The surface this binder covers, on a metalloendopeptidase from Tylenchoidea nematodes, is a cleft with an exposed strand edge along one side. Aromatic side chains lie beside that edge, while helices and loops bearing charged residues complete the site. The binder is a 63-residue miniprotein with three strands and a helix.

Target sequence: MVGTSEKQLLIYGDICKKEAIRESLAVIEANSCFRFIPRDNQKDFIYFDMREGCFSFVGKVGGRQLLSLAAGCLNDYIIWHEVMHALGLEHEHQRPDRDRYIEIQWKNVEPGKEINFDKIKLTDVDIYHTYDYHSLMHYDGTAFGRIDKRSRKPMMTMRPKRDGIVLRDNLELTDLDIEKLQILSGCDSTRS

Starting binder: MSKKDYVEITMVFNPEKNRMRLIYKKGGKKKSETFNFKAKTKEEAEELMEKLAKYFVKNELKK

This is the structural model for those sequences.
């Protein structure tokens, strides 16, 4: 996955035939230095297929790497989310520094779901600078919440520490998501 | 009709941290489950992800 100093190339297996997948990949290409090219004889490649469900590994795992997108997953935000995982991007709320930006409401977390708030080790800290409450990779504020008996809705599990922020389902690439993709793909993001 | 149901599975492939997060949409509402498992190879992990997705689609989304 590490490219040259100019552009980052990613290799995928058999030519993807679903227009929705190609259109979503094109948006990533237009906003980054990632390029998705058909596989020839490379040993490491992403294999897009329409299995049951949407699933992906996080980051490069070597060899053929399945990225499944069932018919119900052929929405741009789902495709971007899964591809961003394959490119190595993690969930924003699991950043080591997340506690500076959100407060976890542990008593509202459904028992057994606490591990979803375990922090992860960032492999490239330069791409995780500004915390993005609106990232496509950030969960909504009720993720993993117990059901409140009165309202019958999930309880808040994450409270943003900045006023005026509402943690909702995010369905678009943000400028910060794009910046992360640009840095990760090795575009000429000017360093001062 | 914005009620397209789906199942999403994301897995970090690390022997110590093998976890799957299952996200699904049913009736316009997003839900999630997390499972711990162990897989020694990428192929085992892929097989497990696909089996779980098939099971959930058959038994949860078709109800």
């Amino acid at each position: 996955m590490v490219g040259t100093s100019e552009k980052q190339l990613l290799i995928y297996g058999d030519i993807c035939k679903k227009e929705a997948i190609r259109e979503s990949l094109a948006v990533i290409e237009a906003n980054s230095c990632f390029r998705f090219i058909p596989r020839d004889n490379q040993k490491d490649f992403i294999y897009f297929d329409m299995r049951e469900g949407c699933f992906s590994f996080v980051g490069k795992v070597g060899g053929r790497q399945l990225l499944s997108l069932a018919a119900g997953c052929l929405n741009d935000y789902i495709i971007w989310h899964e591809v961003m995982h394959a490119l190595g991007l993690e969930h924003e709320h699991q950043r080591p520094d997340r506690d500076r930006y959100i407060e976890i409401q542990w008593k509202n977390v459904e028992p057994g779901k606490e591990i979803n708030f375990d922090k992860i080790k960032l492999t490239d800290v330069d791409i995780y600078h500004t915390y993005d409450y609106h990232s496509l990779m950030h969960y909504d504020g009720t993720a993993f919440g117990r059901i409140d008996k009165r309202s019958r809705k999930p309880m808040m599990t994450m409270r943003p520490k900045r006023d005026g922020i509402v943690l909702r389902d995010n369905l678009e690439l943000t400028d910060l998501d794009i910046e992360k993709l640009q840095i990760l793909s090795g575009c000429d993001s000017t360093r001062s | 009709m914005s009620k397209k149901d789906y199942v999403e599975i994301t897995m970090v492939f690390n022997p110590e941290k093998n976890r799957m997060r299952l996200i699904y949409k049913k009736g316009g509402k997003k839900k999630s489950e997390t499972f711990n498992f162990k897989a020694k190879t990428k192929e085992e992990a892929e097989e497990l992800m696909e089996k779980l997705a098939k099971y959930f689609v058959k038994n949860e989304l078709k109800k």

All structures and binding effects described here are computed, and none has been measured. At the start, binder residues 7, 9 and 11 form backbone hydrogen bonds with the target's Cys54, Ser56 and Val58. Each trial makes one swap in the working design, meaning the best binder so far.

Trial 1 is Met11Gly, in the binder's first strand, where the methionine rests against target Phe57. This swap is predicted to be favorable to binding, and it is kept. Glycine retains the backbone bonds to target Ser56 and Val58, and binder Met20 now reaches Phe57, although binder Thr34 stops packing against target Asn116. Strand pairing needs no side chain, and removing this one may let its neighbors settle more comfortably.

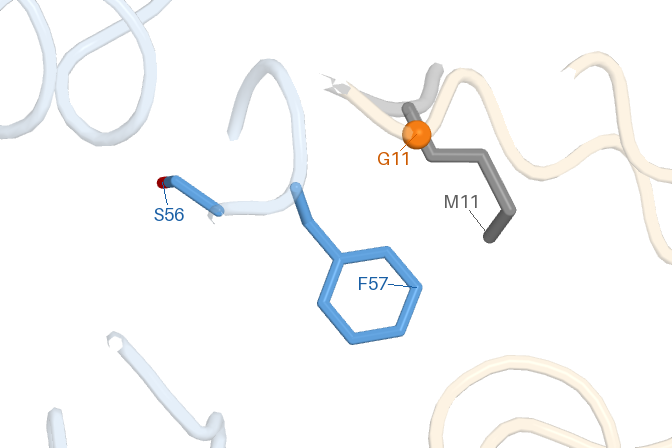
Met11Gly beside target Ser56 and Phe57, with the old side chain in gray, the new residue in orange and the target's residues in blue. Dashes in these pictures mark polar contacts in a single prediction; the text goes by what most predictions agree on, which may be fewer bonds.

Trial 2, Lys54Glu, reverses the charge of a binder helix residue touching target Glu52. The swap is neutral with respect to predicted affinity, so lysine stays. Glutamate touches the same residue, which suggests that charge matters little in this contact.

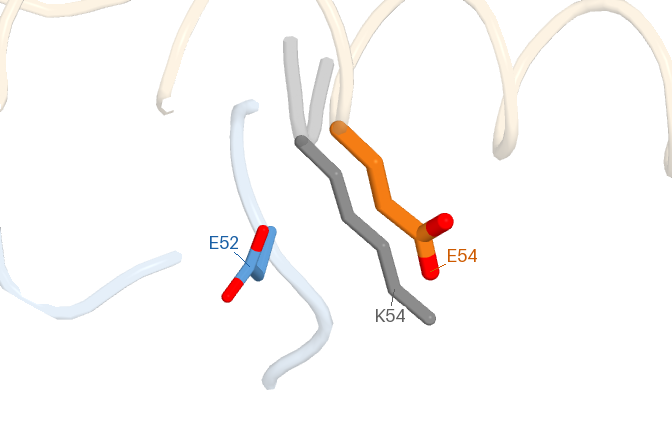
Lys54Glu next to target Glu52.

Trial 3, Phe13Lys, replaces a first-strand ring that lies against target Phe57. Compared with the working design, it is predicted to reduce affinity sharply and is dropped. The variant has no reliable bound arrangement to inspect, but a flexible, charged chain is probably a poor substitute for aromatic packing.

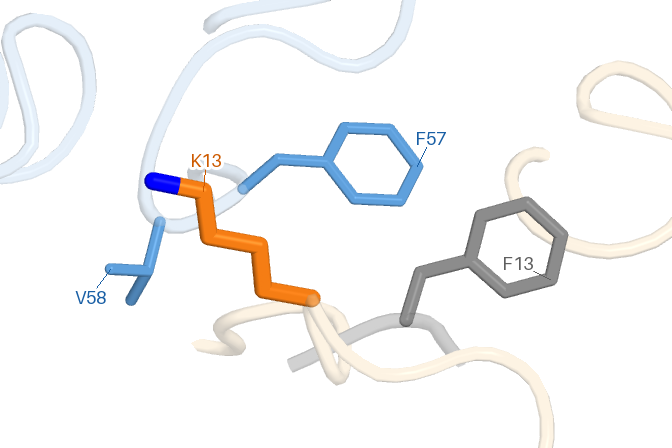
Phe13Lys overlaid on the earlier design's pose, near target Phe57 and Val58.

Trial 4 is Ser32Arg, in the third strand. The serine touches target Phe144 and makes a backbone hydrogen bond to target Lys113. With the working design as the baseline, the swap raises computed affinity and is carried forward. Arginine forms salt bridges with the target's Asp140 and Asp169 and lies against its Ala143 and Phe144. Elsewhere, binder Glu8 bonds to target His81, and binder Glu33 pairs with target Lys113. Arginine likely suits this patch because its stem can cover nonpolar surface while its tip reaches the acids.

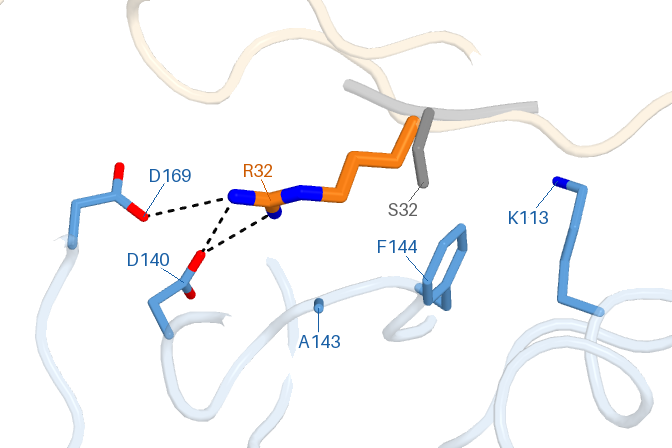
Ser32Arg among target Lys113, Asp140, Ala143, Phe144 and Asp169.

Trial 5, Glu46Val, changes a helix residue that contacts target Phe57 and Leu66 and forms a salt bridge with target Arg64. It is expected to weaken binding greatly and is discarded. The binder can no longer be placed with confidence, plausibly because valine has neither the reach nor the charge to engage that arginine.

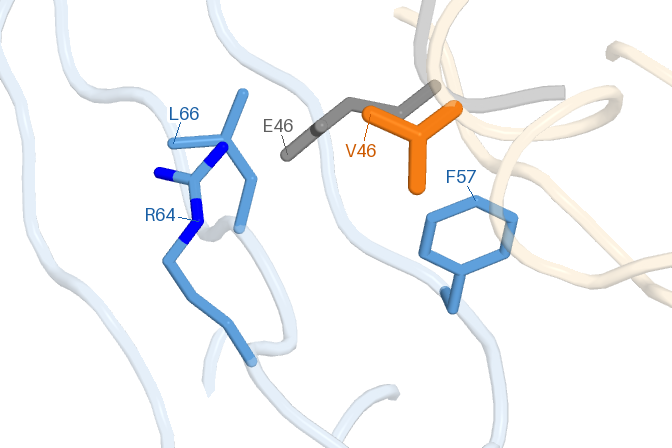
Glu46Val with target Phe57, Arg64 and Leu66.

Trial 6 is Thr10His, at a first-strand position touching target His85. In the working design, this swap appears unfavorable to modelled binding, so threonine stays. Histidine keeps that contact and adds a hydrogen bond to target Glu82. Other contacts appear too, but binder Met20 leaves target Phe57. The larger ring may shift how the strand sits, and added contacts need not add up to a better fit.

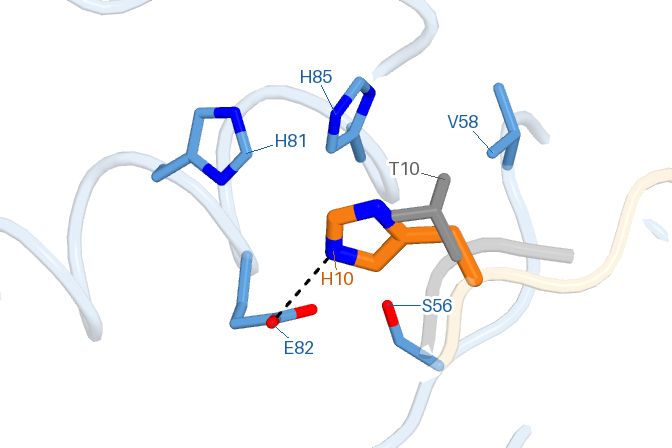
Thr10His near target His81, Glu82 and His85.

Trial 7, Tyr6Thr, exchanges a first-strand ring resting on target Cys73 and Ile78. The swap strongly reduces predicted affinity and is not kept. No dependable complex emerges. Threonine is presumably too small to cover this nonpolar patch.

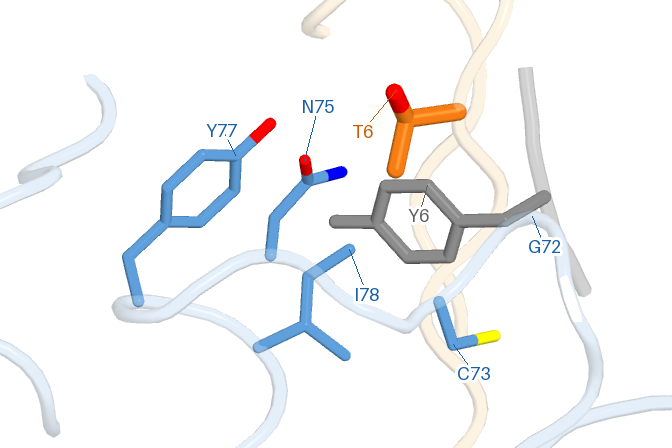
Tyr6Thr overlaid on the earlier design's pose, near target Gly72, Cys73 and Ile78.

Trial 8, Asn18Gly, alters a second-strand residue with no lasting target contact. It is predicted to enhance affinity and joins the working design. Glycine makes no lasting contact either, but binder Arg21 gains a bond to the backbone of target Ile115 and binder Lys30 meets target Asp140, while binder Lys42 leaves target Gly62. The benefit is probably indirect, since glycine allows backbone angles that strain other residues.

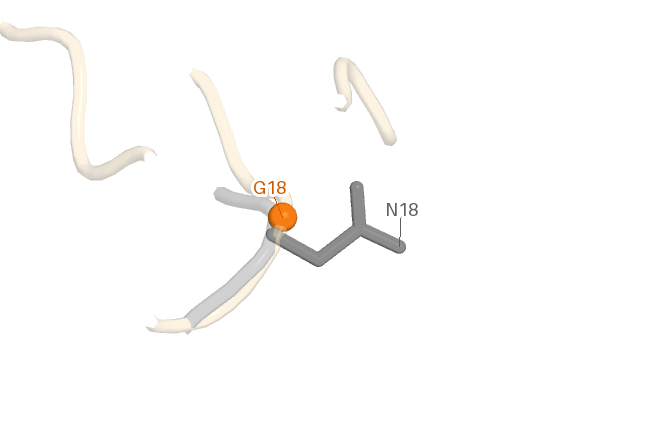
Asn18Gly, with no target residue near enough to draw.

Trial 9 is Val12Tyr, where the first-strand valine sits against target Val58. Relative to the working design, it lowers computed affinity and is set aside. Tyrosine keeps that contact and bonds to target Glu90, yet binder Arg32 loses its bridge to target Asp169, and the contacts just gained by binder Arg21 and Lys30 disappear. Fitting the ring may cost more nearby than its new bond repays.

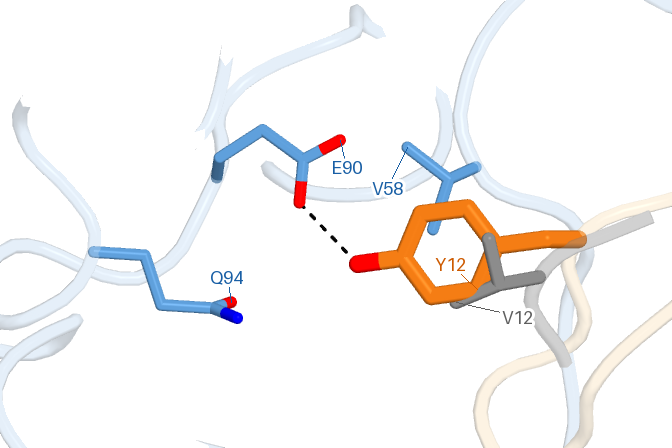
Val12Tyr with target Val58, Glu90 and Gln94.

Trial 10, Ile9Met, changes a residue that pairs with the backbone of target Cys54 and Ser56 and leans on target Phe55. It is expected to weaken binding severely, so isoleucine stays. Methionine makes the same local contacts, which therefore do not explain the drop. Hydrogen bonds from binder Glu8 and Arg21 are lost, and one possibility is that isoleucine, branched near the backbone, holds the strand in shape better.

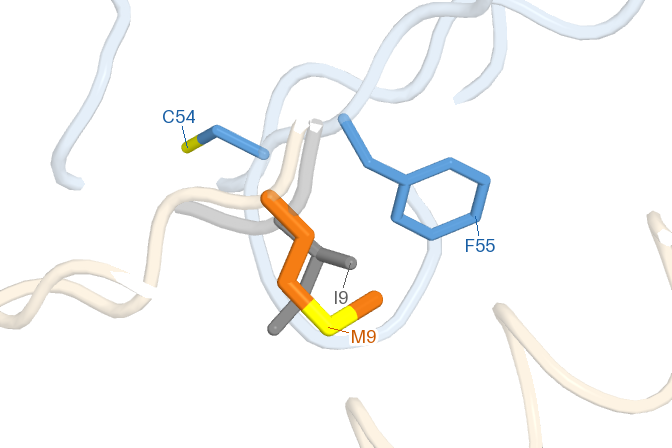
Ile9Met beside target Cys54 and Phe55.

Trial 11, Met20Val, shortens the second-strand residue lying against target Phe57. The swap seems favorable to predicted binding and is adopted. Valine only grazes that ring, while binder Glu46 regains a hydrogen bond to the backbone of target Leu66. Valine's preference for strands, or its smaller bulk, may help the binder seat itself.

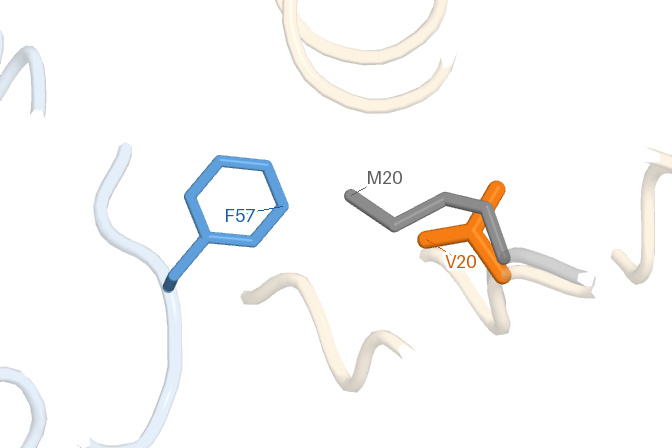
Met20Val near target Phe57.

Trial 12 repeats Val12Tyr with binder Val20 now present, and the valine at position 12 again starts against target Val58. This time the swap is neutral for predicted affinity, and the working design is unchanged. Tyrosine touches Val58 without the bond to target Glu90 or the accompanying losses. Its cost apparently depends on its surroundings, though it helps in neither setting.

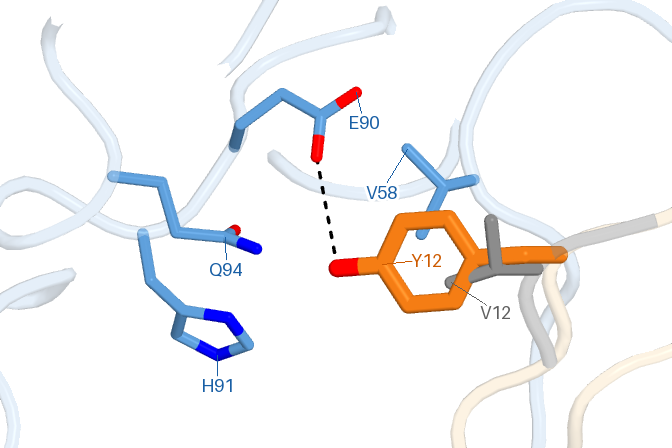
Val12Tyr with target Val58, Glu90, His91 and Gln94.

Trial 13, Met49Ser, replaces a helix side chain spanning target Phe55, Ser56 and Phe57. Compared with the working design, it is predicted to reduce affinity steeply and is dropped. Its placement on the target becomes uncertain. A small polar serine would likely leave a gap between the two rings.

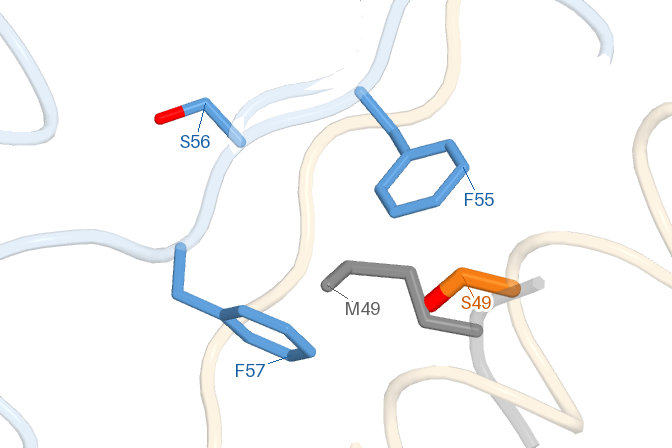
Met49Ser facing target Phe55, Ser56 and Phe57.

Trial 14 returns to Glu46Val. The glutamate now bonds to the backbone of target Leu66 as well as making its earlier packing and its bridge to target Arg64. The swap lowers modelled affinity from the working design's level and is again rejected. The loss is milder than before, and valine is seen touching only target Phe57, which supports the idea that the longer, charged side chain matters.

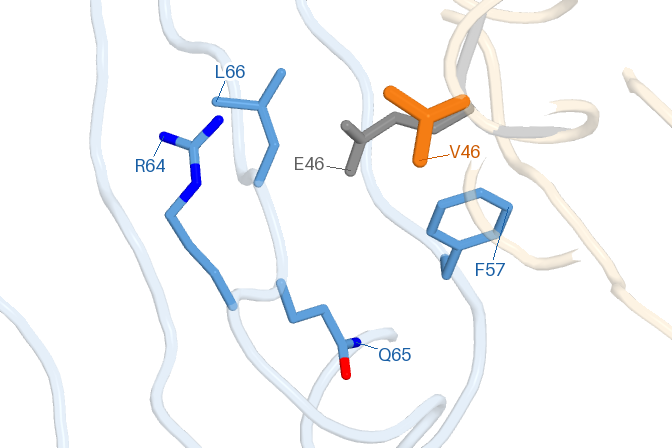
Glu46Val near target Phe57, Arg64, Gln65 and Leu66.

Trial 15, Gly11Met, restores the starting residue where glycine pairs with the backbone of target Ser56 and Val58. It is expected to weaken binding, so glycine remains. Methionine keeps the pairing and regains target Phe57, but binder Tyr6, Arg21 and Ile23 lose their packing against target Cys73, Ile115 and Phe144, respectively. Glycine is preferred with either methionine or valine at binder position 20, suggesting that bulk at position 11 disturbs the wider fit.

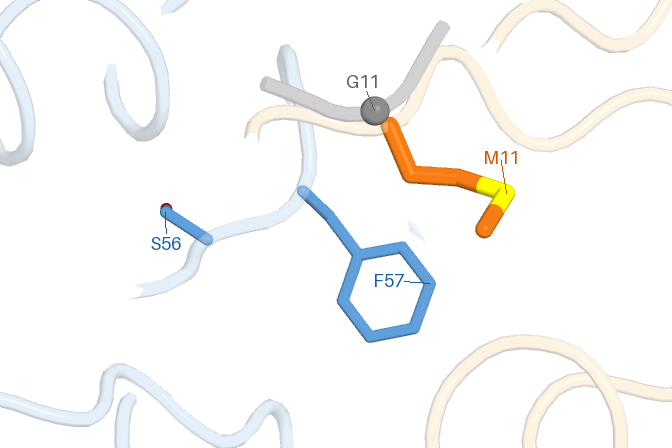
Gly11Met beside target Ser56 and Phe57.

Trial 16, Glu46Ile, puts a larger branched residue in place of the glutamate that engages target Phe57, Arg64 and Leu66. The swap reduces computed affinity and is not kept. Like valine, isoleucine touches only Phe57, and binder Lys42 also loses its hold on that ring and on the backbone of target Arg64. Nonpolar packing apparently cannot replace glutamate's polar bonds.

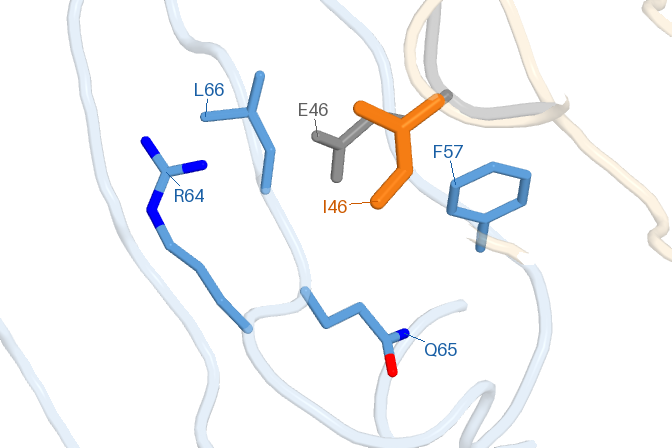
Glu46Ile near target Phe57, Arg64, Gln65 and Leu66.

Trial 17, Lys30Glu, reverses the charge of a binder loop residue touching target Pro154. It is predicted to preserve affinity, and lysine stays. Glutamate sits close to the like charges of target Asp140 and Asp169, but loop flexibility and surrounding water may soften the repulsion.

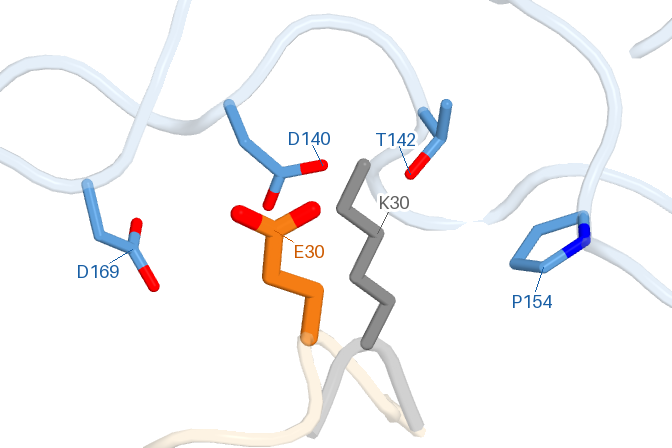
Lys30Glu among target Asp140, Thr142, Pro154 and Asp169.

The best design overall carries Met11Gly/Asn18Gly/Met20Val/Ser32Arg. It is predicted to bind far better than the starting binder, and its interface is modelled with confidence.

Final binder: MSKKDYVEITGVFNPEKGRVRLIYKKGGKKKRETFNFKAKTKEEAEELMEKLAKYFVKNELKK

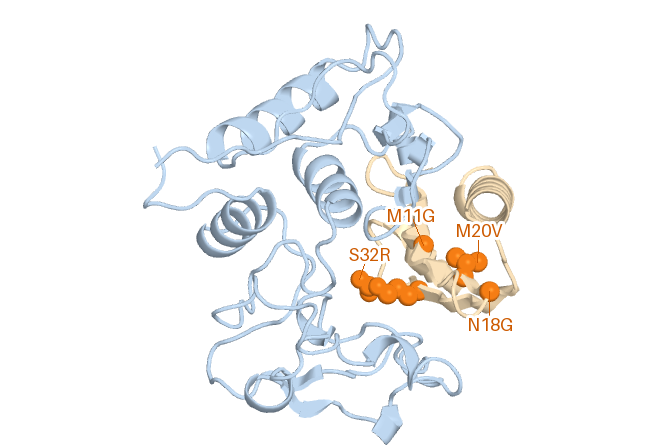
The whole final complex, with the target in pale blue, the binder in pale orange and the side chains that differ from the start as orange spheres.

For this target, the predictions favor a binder strand that pairs with target residues 54 to 58, supported by substantial nonpolar side chains. On the binder, these are aromatic Tyr6 against target Cys73 and Ile78, branched Ile9 against target Phe55, aromatic Phe13 against target Phe57, and Met49 across both target rings. They also favor long charged residues that pack as well as form salt bridges: binder Glu46 toward target Arg64, and binder Arg32 toward target Asp140 and Asp169.

Elsewhere on the binder, the predictions prefer compact residues, with glycine at 11 and 18, threonine at 10 and valine at 20, while tyrosine at 12 offers no gain and charge reversal at 30 or 54 matters little. They argue against small or charged replacements for the nonpolar anchors, methionine at 9, nonpolar residues at 46, and added bulk at 10 or 11, even when that bulk brings a new contact.